Client: The target is the bacterial addiction module toxin RelE: MMYKVKLTAKAKKELKQISRRHQLALGQIFDELKEAPDLGKPLGRELTGKFSYRISVYRIVYKVNEKDKIVYITTAGHRSIAYGKRK

The starting minibinder is: SDPFAKLKGKEGKKFKKLLDLLAVAVKDNEKARKSRVKVTIDGKSVSFKLGGDEKTIERKIAAVALKMNKSELRRLRIKLISAALRAVDQ

Here is the predicted structure of the unmutated complex.
């Protein structure tokens, strides 16, 4: 309720490539981020300022605009694609 | 009546939405529907068959949820979603 959640064009494309049931499940996680934007782990190096949250075989990467109270989902896809193969 | 009625704020609505999601997640997946999940949050446990009777599942989740604070409720919802996805992805 405190934050709005928005998806980038990249994240929307990634979501369309997975099944509807997985899209719905990830959507529920996005809803939880509205009240708990610190749910994910902060990332470092080239991704400093972003957060990551893992669920099953998927990973959500997001950044938070504290001024405007917006969570931007920048990645939402299969975990193994982003960092190498893990099951 | 509504087993989540005593939860504060929008927590009850979040659990009703979660239950719909669980049902959709395992729809037409017989292997996932036969899977049993168990979730434990700070010593409080709930266990059920994903394809089981929806009202029974609702009552079981509500029984543990009524003993939980807001942080525990969020963790419960997320772990239930994760368990359902793992069952689907097996």
């Amino acid at each position: 309720m405190m934050y709005k959640v928005k998806l980038t064009a990249k994240a929307k494309k990634e979501l369309k490539q997975i099944s509807r049931r997985h899209q719905l499940a990830l959507g529920q996680i996005f809803d939880e981020l509205k009240e708990a934007p610190d749910l994910g782990k902060p990332l470092g190096r080239e991704l400093t300022g972003k957060f990551s949250y893992r669920i099953s075989v998927y990973r959500i990467v997001y950044k938070v605009n504290e001024k405007d109270k917006i969570v931007y989902i920048t990645t939402a896809g299969h975990r193994s694609i982003a960092y190498g193969k893990r099951k | 009546s509504d087993p989540f009625a005593k939860l504060k704020g929008k927590e009850g609505k979040k659990f009703k939405k979660l239950l719909d999601l669980l049902a959709v997640a395992v729809k037409d997946n017989e292997k996932a529907r036969k899977s049993r999940v168990k979730v434990t949050i700070d010593g409080k446990s709930v266990s059920f068959k994903l394809g089981g009777d929806e009202k029974t599942i609702e009552r079981k989740i509500a029984a543990v949820a009524l003993k939980m604070n807001k942080s525990e409720l969020r963790r419960l919802r997320i772990k239930l979603i994760s368990a359902a996805l793992r069952a689907v992805d097996q």

Consultant: All structures and changes in binding discussed here are computed predictions, not laboratory measurements.

Client: What does R77→K do to the binder?

Consultant: It is predicted to be harmful. Lysine keeps arginine's salt bridge with target E32, and binder K14 gains one there too, while binder K27 loses a backbone hydrogen bond to target R21. These contacts don't clearly explain the drop, but positive charge alone seems insufficient at 77.

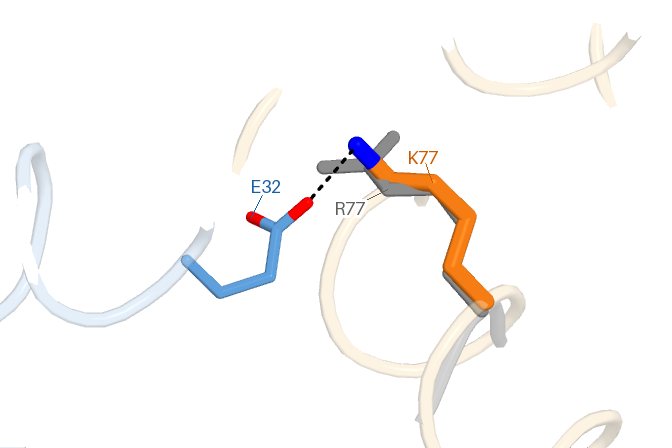
R77→K beside target E32, with the old side chain gray, the new one orange and target residues blue. Each close-up shows one of several predicted models, with close polar atoms joined by dashes; the text counts only contacts that most of the models share.

Client: And R77→M?

Consultant: This too is predicted to be harmful relative to the start. Methionine rests against target Q28 and E32 but cannot form a salt bridge. Taken with lysine, that suggests arginine's broad, charged guanidinium group particularly suits E32.

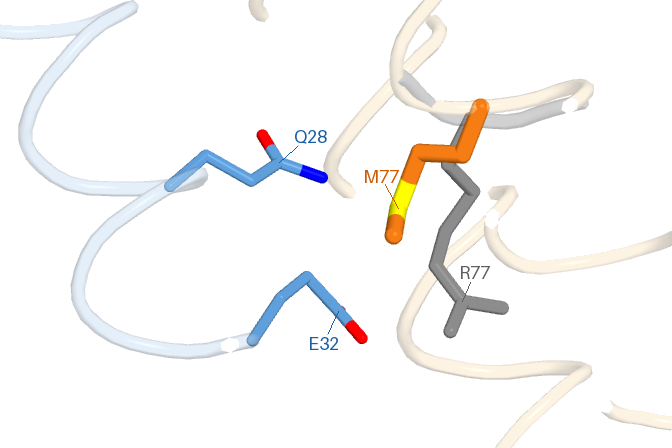
R77→M with target Q28 and E32.

Client: What about I78→A, next along helix 4?

Consultant: The prediction is that it is harmful. Isoleucine touches target I29, E32, L39 and Y53, whereas alanine reaches only L39, probably leaving this largely hydrophobic patch underfilled. Binder R74 also loses its salt bridge with target E32.

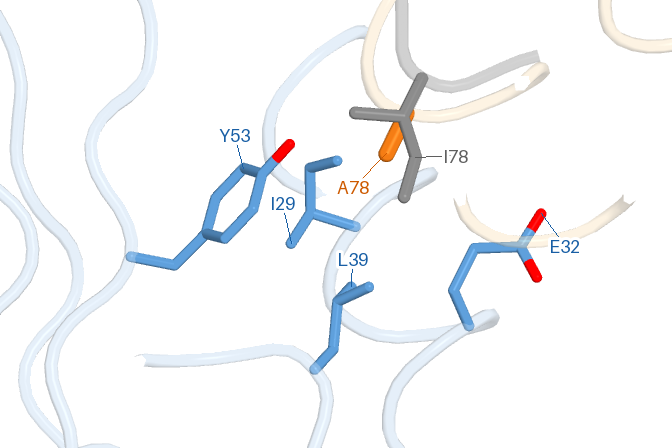
I78→A with target I29, E32, L39 and Y53.

Client: How does I78→Y fare?

Consultant: It is predicted to be very harmful. The binder can no longer be placed reliably on the target, so there are no new contacts to interpret. Tyrosine may be too bulky for the space isoleucine occupies. The start remains the incumbent.

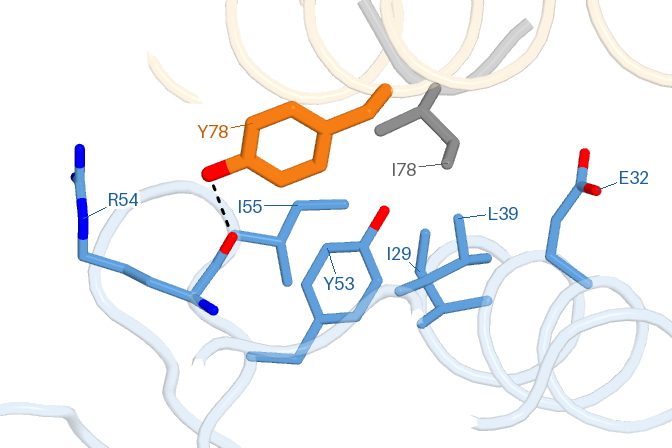
I78→Y with target I29, E32, L39, Y53, R54 and I55.

Client: What happens with D89→N?

Consultant: The mutation is predicted to be harmful. Near the end of helix 4, aspartate hydrogen-bonds to target H22 and S56. Asparagine, similar in size but neutral, holds only S56, so losing H22 plausibly matters in this design.

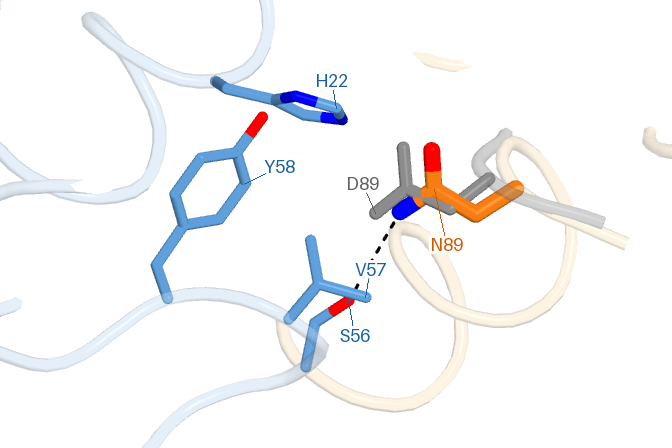
D89→N with target H22, S56, V57 and Y58.

Client: And S82→D?

Consultant: This one is predicted to be helpful, and the design becomes the incumbent. Like serine, aspartate sits against target I55 from helix 4, but it adds a hydrogen bond to the backbone of target S56. That bond, the larger side chain or the negative charge could contribute.

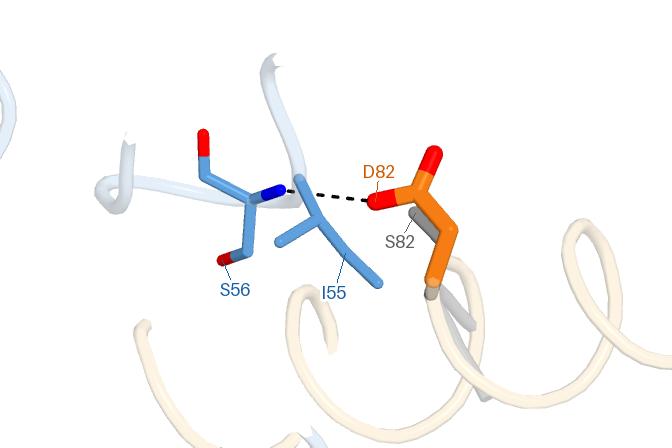
S82→D with target I55 and S56.

Client: With D82 in place, what does I78→L do?

Consultant: It is predicted to be helpful and is carried forward. Leucine keeps target E32, L39 and Y53 but gives up I29. Elsewhere, binder K17 trades packing against target Q28 for a backbone hydrogen bond, binder I81 leaves Q28, and binder K27 loses its bond to target R21. The contacts offer no clear explanation; perhaps leucine's branching fits better at the same size.

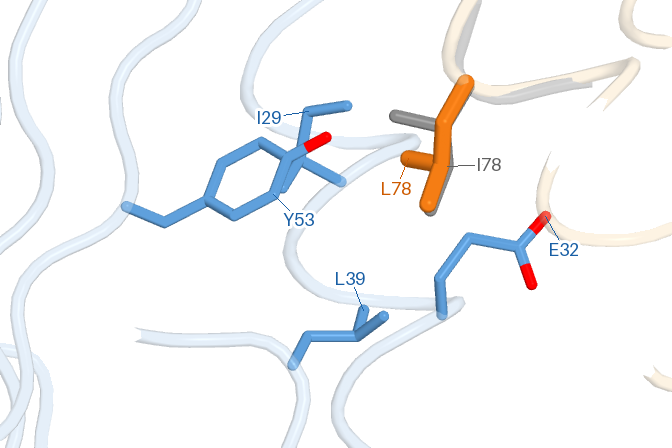
I78→L with target I29, E32, L39 and Y53.

Client: What about D89→N on this incumbent?

Consultant: Here it is predicted to be very harmful. Asparagine retains target S56 and V57 but again loses H22. Other contacts rearrange: for example, target R21 exchanges a backbone hydrogen bond from binder A25 for one from binder K27. The cost may therefore extend beyond H22.

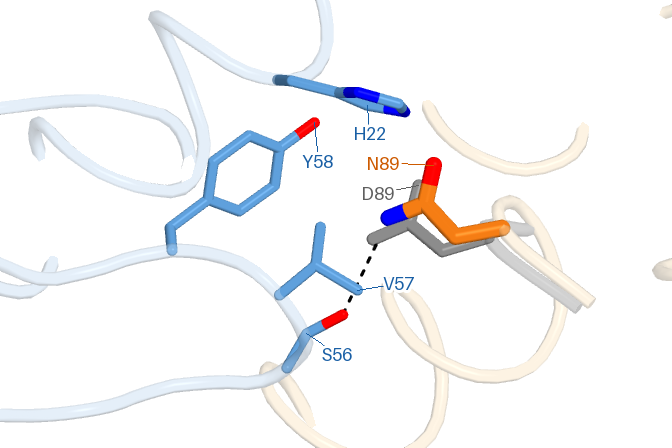
D89→N with target H22, S56, V57 and Y58.

Client: How about A25→L in the binder's helix 1?

Consultant: Predicted to be helpful, it joins D82 and L78 in the incumbent. Alanine offers only a backbone hydrogen bond to target R21, while leucine packs against target R21 and A25. Binder V24 and K27 both gain backbone hydrogen bonds to R21, and V24 also leans on it. The larger nonpolar side chain probably helps seat this region against the arginine's long hydrocarbon stem.

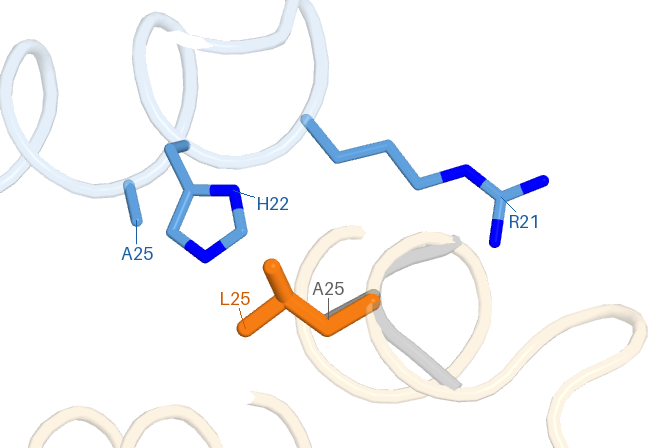
Binder A25→L with target R21, H22 and A25.

Client: What does L85→K do?

Consultant: That design's mutation is predicted to be very harmful. On helix 4, leucine lies against target A25, I55 and S56. Lysine keeps those, reaches target Y58 and hydrogen-bonds to target H22, but binder D89 loses its own bond to H22 and binder I81 leaves target I29. Burying a charge among mostly nonpolar neighbors likely costs more than the new contacts repay.

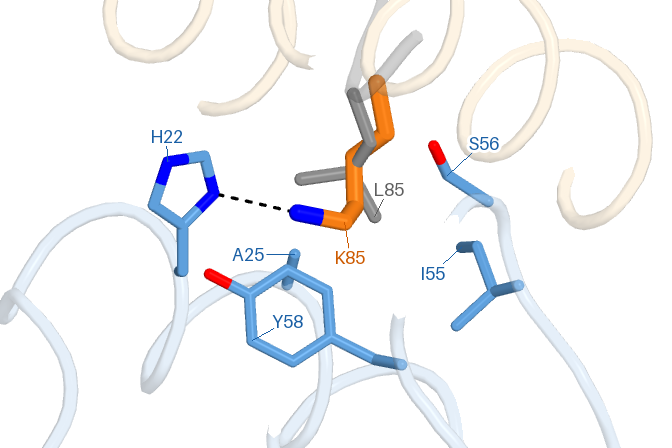
L85→K with target H22, A25, I55, S56 and Y58.

Client: And binder L21→F?

Consultant: It is predicted to be harmful. Both side chains reach from helix 1 to target L24, A25 and Q28. Despite some gains elsewhere, binder K17 loses its backbone hydrogen bond to target Q28, and binder V24 loses hold of target R21. The rigid ring may nudge helix 1 out of position.

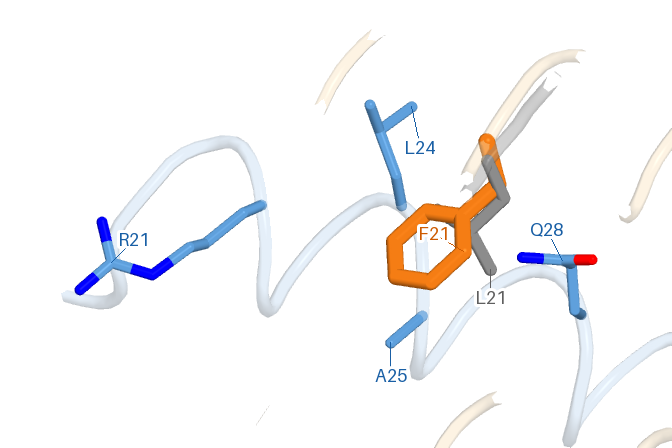
Binder L21→F with target R21, L24, A25 and Q28.

Client: What comes of D82→E?

Consultant: It is predicted to be harmless, with no real gain, so D82 stays. Glutamate still touches target I55 but lacks the hydrogen bond to the target's S56 backbone. That bond thus looks dispensable, and aspartate's advantage over serine may owe more to charge or size.

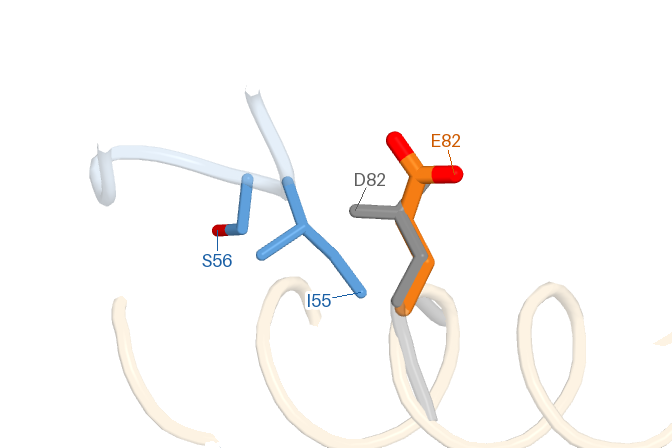
D82→E with target I55 and S56.

Client: What about K27→L, in the loop after helix 1?

Consultant: The swap is predicted to be harmless, leaving the incumbent unchanged. The hydrogen bond to target R21 survives, as expected for one made through the backbone. Binder D28 loses its salt bridge with R21 at no evident cost.

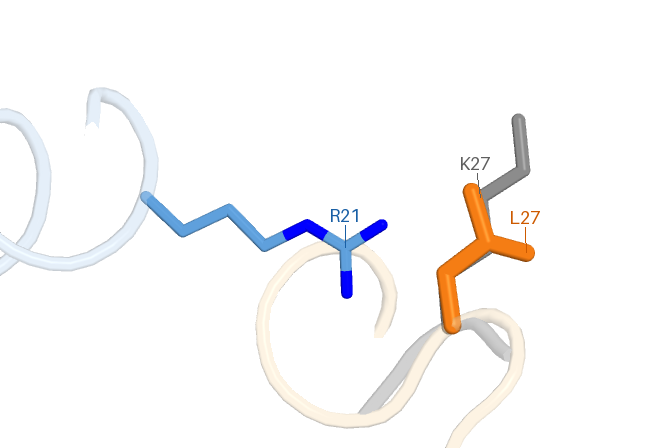
K27→L with target R21.

Client: How does R74→S fare?

Consultant: The prediction marks it as very harmful. From helix 4, arginine forms salt bridges with target E32 and E35 and lies against E32, A36 and L39. Serine manages only a hydrogen bond to E32, and binder L78 also loses target L39. This acidic stretch appears to reward both reach and positive charge.

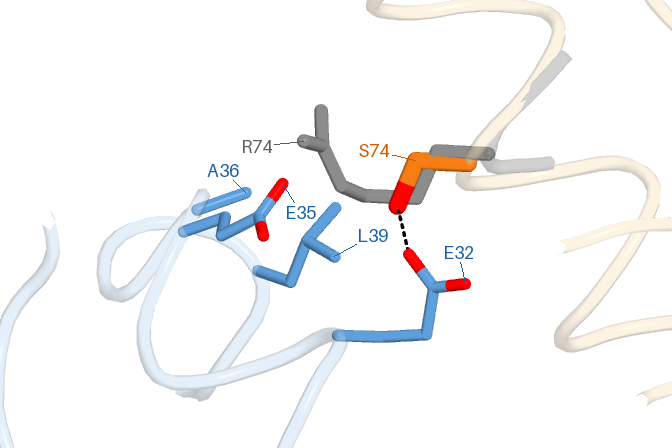
R74→S with target E32, E35, A36 and L39.

Client: And D89→Q?

Consultant: It is predicted to be harmless but no better, so D89 is kept. Glutamine preserves the hydrogen bond to target H22, drops the one to target S56 and touches target V57. This incumbent apparently does not need a negative charge at 89.

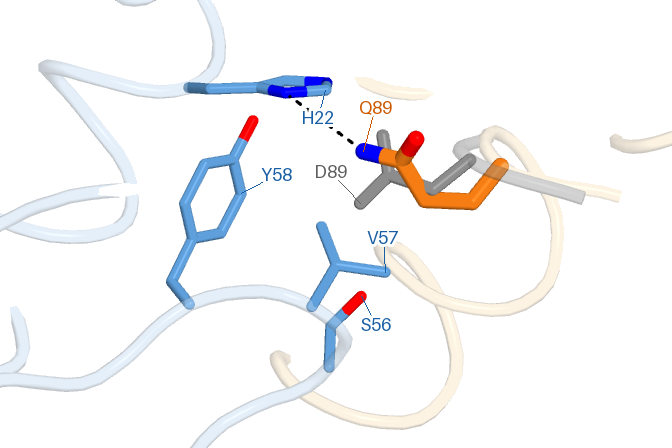
D89→Q with target H22, S56, V57 and Y58.

Client: What does D89→N do now that the binder carries L25?

Consultant: This time it is predicted to be harmless, though it is not adopted. As before, asparagine keeps target S56 and loses H22, but now binder L25 gains contact with H22, which may compensate. Only A25→L separates this background from the one where the predicted harm is large, so a mutation's effect can hinge on a residue in another helix.

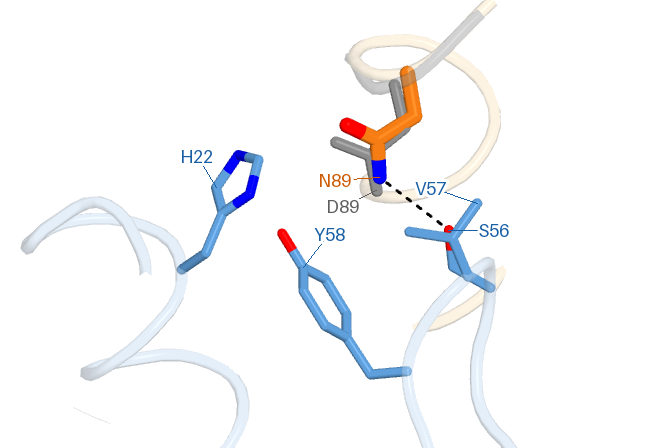
D89→N with target H22, S56, V57 and Y58.

Client: Which design is best overall?

Consultant: The one carrying A25→L + I78→L + S82→D, which is predicted to bind far better than the start and has a confidently modelled interface: SDPFAKLKGKEGKKFKKLLDLLAVLVKDNEKARKSRVKVTIDGKSVSFKLGGDEKTIERKIAAVALKMNKSELRRLRLKLIDAALRAVDQ

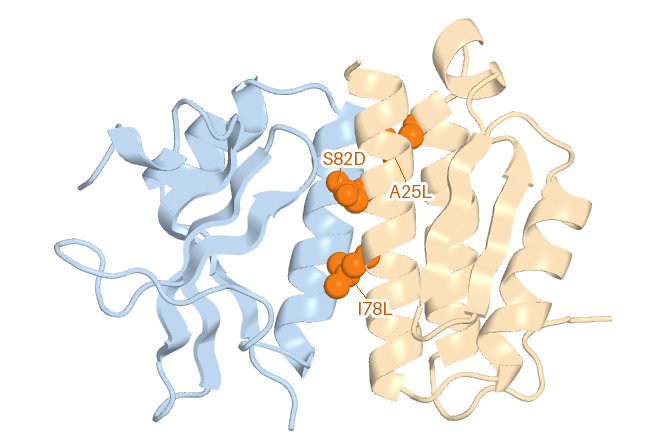
The final complex, with the target pale blue, the binder pale orange and side chains that differ from the start as orange spheres.

Client: So what does this target want from a binder?

Consultant: On helix 4, the predictions favor arginines at 74 and 77 facing target E32, with R74 also reaching target E35. Beside them they favor medium-sized hydrophobic side chains: leucine at 78 against target L39 and Y53, and leucine at 85 against target A25 and I55. Either acidic residue suits 82. At 89, aspartate bonding to target H22 and S56 is the most dependable choice, although amides are tolerated alongside binder L25. On helix 1, leucines are favored at 21 and 25, covering the target helix from R21 to Q28, while loop position 27 accepts lysine or leucine.

The predictions argue most strongly against serine at 74, tyrosine at 78 and lysine at 85. They also disfavor alanine at 78, lysine or methionine at 77, phenylalanine at 21, and asparagine at 89 when the binder lacks L25.